The target was a polymerase nucleotidyl transferase domain-containing protein from Chloroflexota.

Target sequence: MPKRIPANIRKLMKELKEGLARIYGDKLKAVYLYGSYARGDYREGSDVDVMVLLKNYRDYWREYHRSSDYISDISLKYDVTVSYILIKEIQWKEEDKPVVRNIRREGLPA

Its site spanned helices, strands and loops, mixing charged side chains with aromatic and aliphatic patches. The binder was an antibody Fv.

Starting design: VH: QVQLVQSGAEVKKPGASVKVSCKAFGYNFTSSFNHWVRQAPGQGLEWVGWIHGNSGIINYAQKFQGRVTMTRDTSISTAYMELSRLRSDDTAVYYCARFALSPSDKEIWGQGTMVTVSS VL: DIQMTQSPSSVSASVGDRVTIACRASESYSDSANWYQQRPGKAPQLLIYATDNLQSGVPSRFSGSGSGTDFTLTINSLQPEDFATYYCQQGDALNHTFGGGTKLEIK

Computed backbone of the complex, before any changes:
Amino acid sequence: MPKRIPANIRKLMKELKEGLARIYGDKLKAVYLYGSYARGDYREGSDVDVMVLLKNYRDYWREYHRSSDYISDISLKYDVTVSYILIKEIQWKEEDKPVVRNIRREGLPA
Amino acid sequence: QVQLVQSGAEVKKPGASVKVSCKAFGYNFTSSFNHWVRQAPGQGLEWVGWIHGNSGIINYAQKFQGRVTMTRDTSISTAYMELSRLRSDDTAVYYCARFALSPSDKEIWGQGTMVTVSS
Amino acid sequence: DIQMTQSPSSVSASVGDRVTIACRASESYSDSANWYQQRPGKAPQLLIYATDNLQSGVPSRFSGSGSGTDFTLTINSLQPEDFATYYCQQGDALNHTFGGGTKLEIK
């Protein structure tokens, strides 16, 4: 992760990826930072926007809530708000939506 | 008081554009996804897309790709939806909403904006 | 691109009746569905989150069940305020789809 990203956010993203790997195991394919921190136009109080790439899943909300307590804990530890979405590998590869294009363009892998 | 307040009703001719506003009160606009849902008279609900307050990242339903543009102004906690090249079948009430993200989360809807497209 | 089919499209019932509304997704998009109530001239209101979790303030006469592609909303002992249109809904980060609606009318 580039040094232009604040040190606390770089440390958060590394810890977050390690924790999500423990939760999702082989399902976890990548973790991306996007939004204002990835662009460099963040402000005090900006969310840390995260995309979690999973191989697959049957129920989006079940997988979302599987990590929600962990995400809350790490958010508190770093005194930030972590905002996250989950995307399947097939959606990441094949969907031509603005959010997918934007994360491909500006997103930074953890 | 937590609420979403939308701009007033619009009457447009085919081929025109319309821009609807949605102002948030009483919650953190920048941490939220602002959704747009429309309902033609006597018909069901149809999701249009969302914009994230902080990032400005957008996501549209496939049906609206190329005709819808969503923007926001964080300084006034307001989201916008613009629909171009209007047709008569775009006549609908357009709602903005903040969807619940958990069973305990409260879901907030605006009052709706009637857009009428007629010649 | 998931389609949600609700049945019946309308139902007539009396106060005190039990009503069941069905919703079927065209594919196994998600193992859960939400339910909304909409009264005439009003915005939709979320009743049930993720198949069977009642939202705060929703009366216990409402319940939901289902999994995979088949979901059910049940209203026990109908009240006058329950005569409205009901929608099921599924979504993920990229896609959201509502059912066609079920209008519940007084008999």

Binder residues are marked HC (heavy chain) or LC (light chain), and unmarked residues belong to the target. Numbering runs sequentially along each chain. All structures and outcomes were computed, and none was confirmed by experiment. Each variant was made from the incumbent, the best design so far.

## Variant 1

HC S31H changed a CDR-H1 serine that hydrogen-bonded to D47, and HC I58V shortened a CDR-H2 residue lying against P98. For predicted binding, the pair was beneficial and was carried forward. The histidine kept the hydrogen bond and packed against D47 and T81, while HC H52 also engaged D47. The valine retained the P98 contact and a backbone bond to V99. A closer fit around D47 may explain the gain, though neither mutation was tested alone.

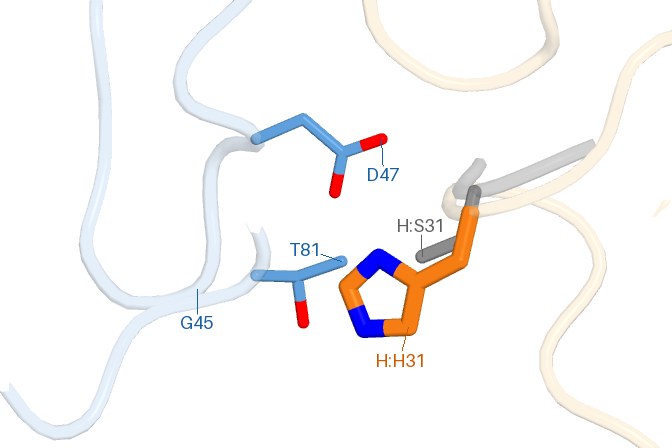
HC S31H, with the old side chain gray, the new one orange, and target G45, D47 and T81 blue. The close-ups each come from a single predicted structure, whose polar contacts are dashed; the text follows the consensus of the predictions, so the two can differ.

## Variant 2

HC I57V trimmed a CDR-H2 side chain touching Y34, V99 and N102. The computed outcome was an improvement, making this the incumbent. Valine gave up N102, but the HC S55 backbone bonded to R39, HC N59 reached K97 and HC Q65 reached P98. In this background, the smaller residue perhaps let its neighbours settle better.

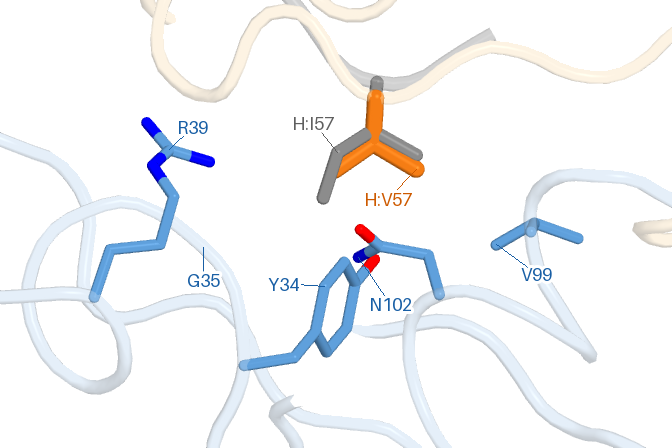
HC I57V among target Y34, G35, R39, V99 and N102.

## Variant 3

HC L101Q replaced a CDR-H3 leucine resting on W61, and LC A93M enlarged a CDR-L3 alanine against Y60 and I85. Engineered into the incumbent, they loosened modelled binding. Both residues kept their partners, although LC Y49 lost its hydrogen bond to H65. A polar amide may suit W61 poorly, or methionine may have crowded its site.

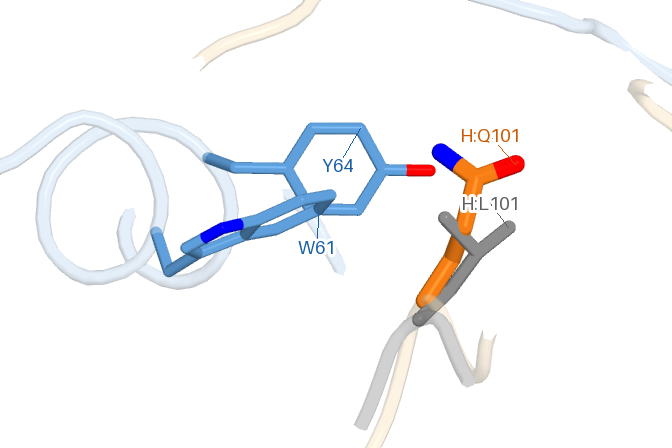
HC L101Q beside target W61 and Y64.

## Variant 4

HC H31N and HC H52L removed histidines bonded to D47; the former also touched T81, and the latter bonded to S83. The model estimated that they greatly diminished binding. Asparagine held only T81, and leucine merely grazed Y34, D49 and S83. Depriving D47 of these polar partners was the likely cost.

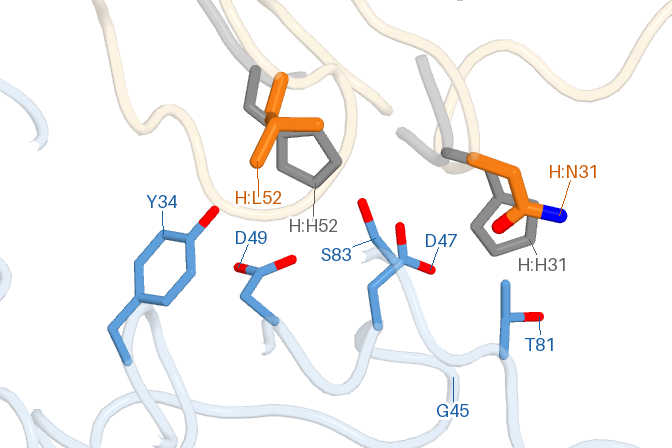
HC H31N and HC H52L with target Y34, D47, D49, T81 and S83.

## Variant 5

HC H52Y put a larger ring where histidine bonded to D47 and S83. For predicted binding, it was harmful. Tyrosine still bonded to D47 but only leaned on S83, and contacts shifted elsewhere, with HC S55 releasing R39 and HC L101 moving from W61 to Y64. Its bulk may have displaced the binder.

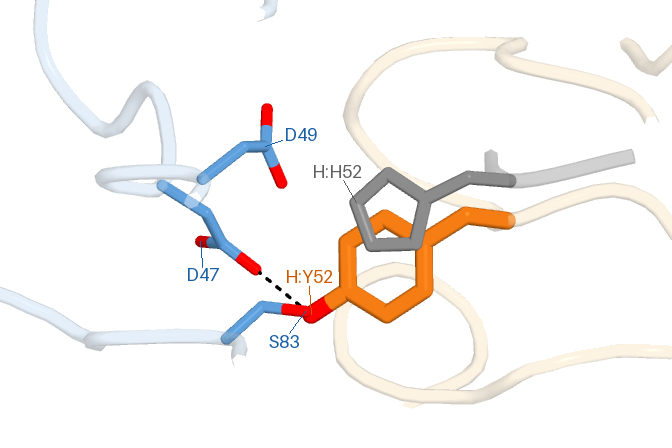
HC H52Y near target D47, D49 and S83.

## Variant 6

LC Y49E changed a framework tyrosine bonded to H65, and LC L94D changed a CDR-L3 leucine nestled against Q91, E95 and V100. The computed outcome was a steep decline. No reliable complex emerged, so new contacts could not be read. Burying a carboxylate near E95 could be costly, but either mutation might have been responsible.

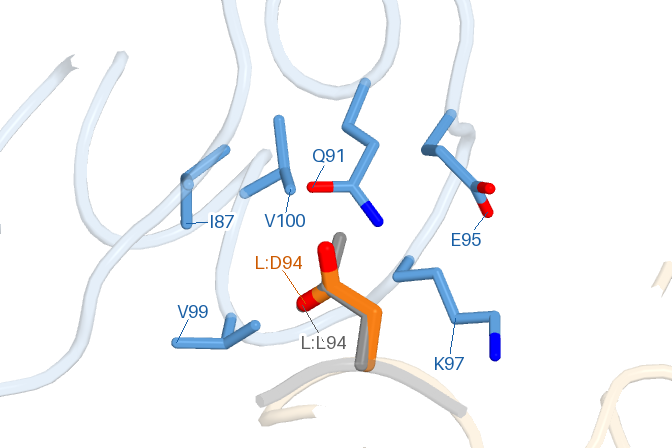
LC L94D overlaid on the earlier pose, with target I87, Q91, E95 and V100.

## Variant 7

HC V57L altered the valine touching Y34 and V99, while LC L94Q altered the leucine against Q91, E95 and V100. Built into the incumbent, they sharply loosened predicted binding. The binder could not be placed with confidence. Lost hydrophobic packing at LC 94 was a plausible cause, as was a shape mismatch at HC 57.

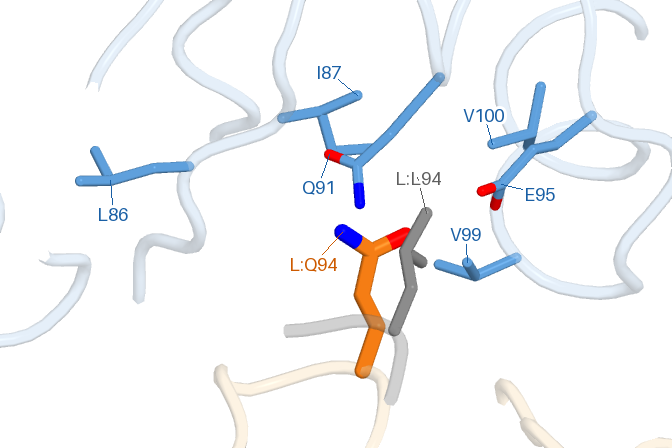
LC L94Q with target I87, Q91, E95 and V100.

## Variant 8

HC H52L removed the histidine bonded to D47 and S83, and HC V57I restored isoleucine beside Y34 and V99. The model estimated that binding diminished. Leucine scarcely reached the target, while isoleucine kept the valine's partners. The missing hydrogen bonds probably mattered, though the effects were not separated.

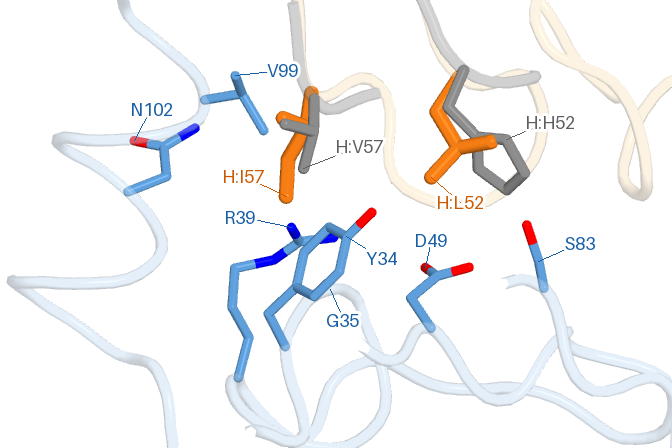
HC V57I and HC H52L with target Y34, D49, S83 and V99.

## Variant 9

HC H31N, now alone, replaced the histidine contacting D47 and T81. It was harmful to predicted binding. Asparagine touched both but made no hydrogen bond to D47, and HC H52 lost D47 as well. Histidine at HC 31 thus seemed to support its neighbour's contacts along with its own.

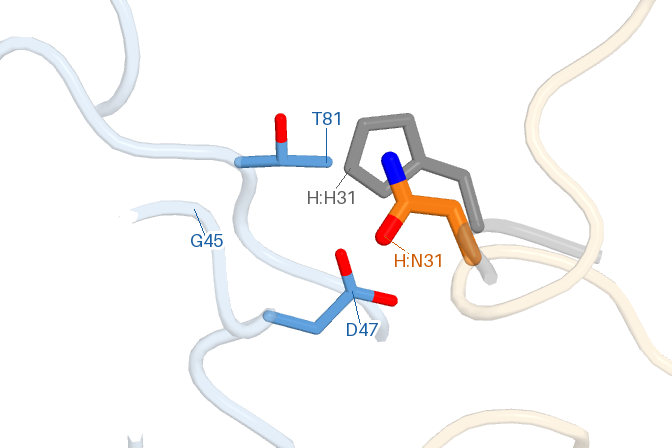
HC H31N near target G45, D47 and T81.

## Variant 10

HC H52K exchanged the histidine bonded to D47 and S83 for lysine. The modelled outcome was an improvement, and this became the incumbent. Lysine formed salt bridges with D47 and D49, although the S83 bond and the HC V58 contact with P98 disappeared. A flexible, positively charged side chain probably suited these acids better than histidine, which is mostly neutral at physiological pH.

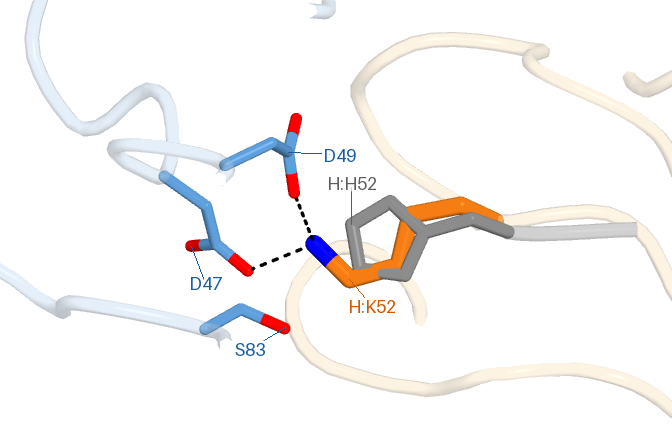
HC H52K near target D47, D49 and S83.

## Variant 11

HC V57I added a methyl group back against Y34 and V99. Introduced into the new incumbent, it roughly preserved predicted binding and was not adopted. Isoleucine reached N102 again, and HC V58 recovered P98. Valine's earlier advantage apparently depended on its surroundings, which now included HC K52.

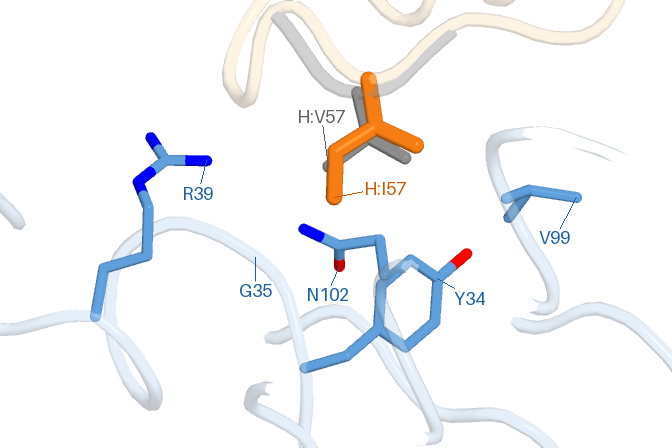
HC V57I among target Y34, V99 and N102.

## Variant 12

LC S30N replaced a CDR-L1 serine bonded to D59 and the Y60 backbone. The model estimated essentially no change in binding, so serine stayed. Asparagine kept the backbone bond and rested against D59, suggesting that either small polar residue could serve.

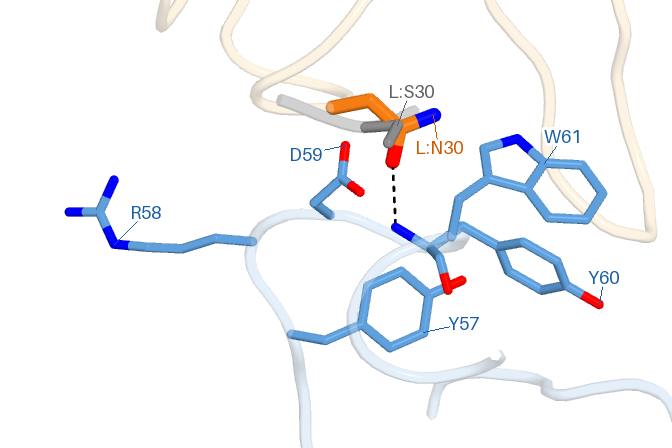
LC S30N beside target R58, D59 and Y60.

## Variant 13

HC T30V changed a CDR-H1 threonine that only brushed D47. For predicted binding it was inconsequential, and the incumbent stood. Valine was equally peripheral, so the lost hydroxyl had probably contributed little.

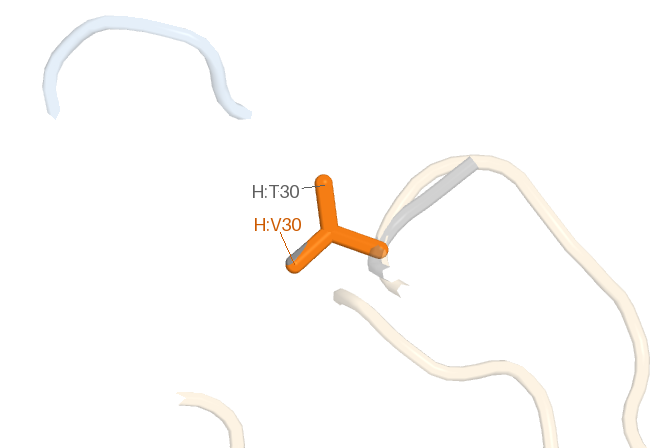
HC T30V, with no target residue near enough to draw.

## Variant 14

HC F33H altered a phenylalanine lying on I85, and LC D92W replaced an aspartate that touched Y60 and bonded to Q91. The computed outcome was a large decline. Without a trustworthy bound structure, contacts could not explain it. Added polarity against I85 and added bulk near Y60 were both candidates.

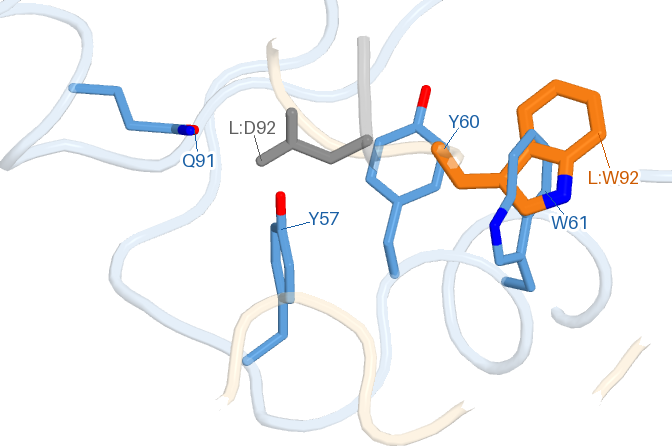
LC D92W overlaid on the earlier pose, with target Y57, Y60, W61 and Q91.

## Variant 15

LC D92R reversed the charge of that aspartate beside Y60 and Q91. Placed in the incumbent, it greatly loosened modelled binding. The binder's placement became uncertain. Arginine's length or charge, or the loss of the Q91 bond, may have disrupted the fit.

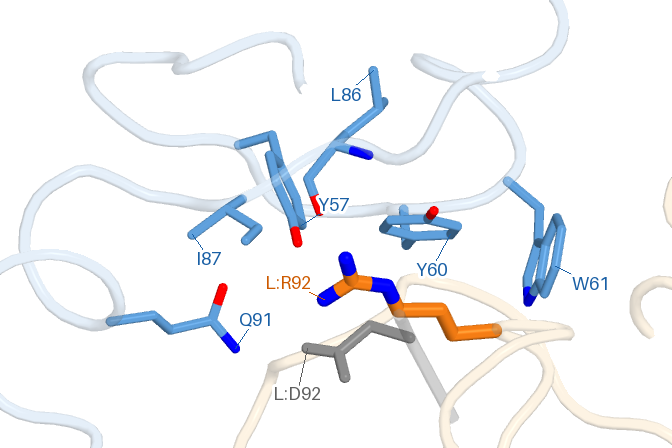
LC D92R overlaid on the earlier pose, with target Y60, I87 and Q91.

## Variant 16

LC L94K replaced the leucine that now lay against I87, Q91, E95 and V100. The model estimated that binding was greatly diminished. It offered no dependable complex. Like aspartate and glutamine before it, lysine probably matched this partly nonpolar pocket poorly, and here no second mutation shared the blame.

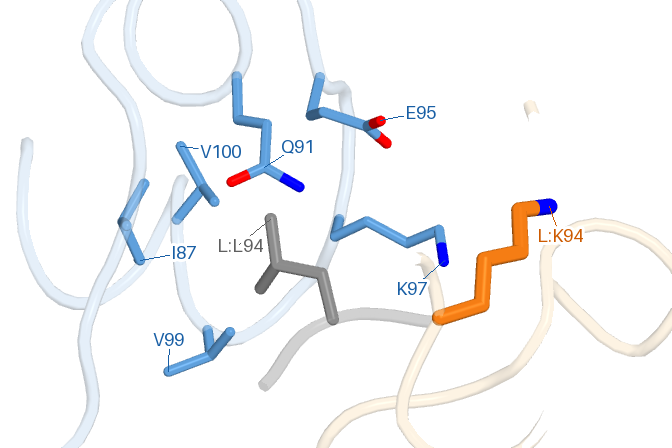
LC L94K overlaid on the earlier pose, with target I87, Q91, E95 and V100.

## The final design and its lessons

Variant 10 was the best overall. It carried HC S31H, H52K, I57V and I58V, was predicted to bind far better than the start, and had a confidently modelled interface.

Final design: VH: QVQLVQSGAEVKKPGASVKVSCKAFGYNFTHSFNHWVRQAPGQGLEWVGWIKGNSGVVNYAQKFQGRVTMTRDTSISTAYMELSRLRSDDTAVYYCARFALSPSDKEIWGQGTMVTVSS VL: DIQMTQSPSSVSASVGDRVTIACRASESYSDSANWYQQRPGKAPQLLIYATDNLQSGVPSRFSGSGSGTDFTLTINSLQPEDFATYYCQQGDALNHTFGGGTKLEIK

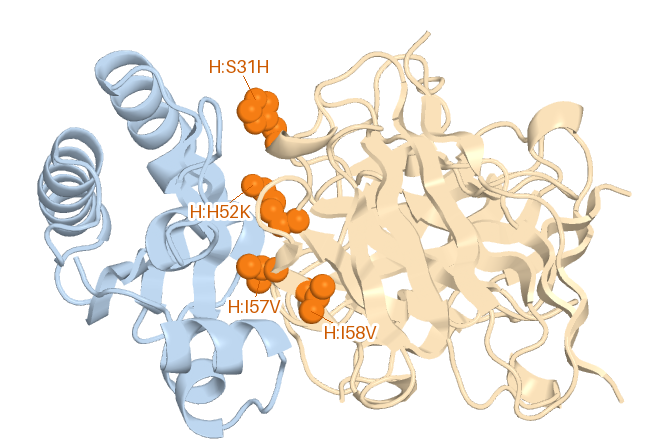
The final complex, with the target pale blue, the binder pale orange, and side chains differing from the start as orange spheres.

The predictions favored histidine at HC 31, against D47 and T81, and lysine at HC 52, bridging D47 and D49. Asparagine at HC 31 and tyrosine at HC 52 fared worse, as did both pairs containing leucine at HC 52. Against Y34 and V99, HC 57 accepted valine or isoleucine once the lysine was present. HC 30 and LC 30 tolerated conservative changes.

On the light chain, the predictions favored keeping hydrophobic LC L94 against I87 and V100, and small, acidic LC D92 beside Y60 and Q91. Long basic residues at either position were the clearest things to avoid, so the benefit of positive charge was local. Keeping HC F33, HC L101, LC Y49 and LC A93 also looked prudent, although each was changed only alongside another mutation.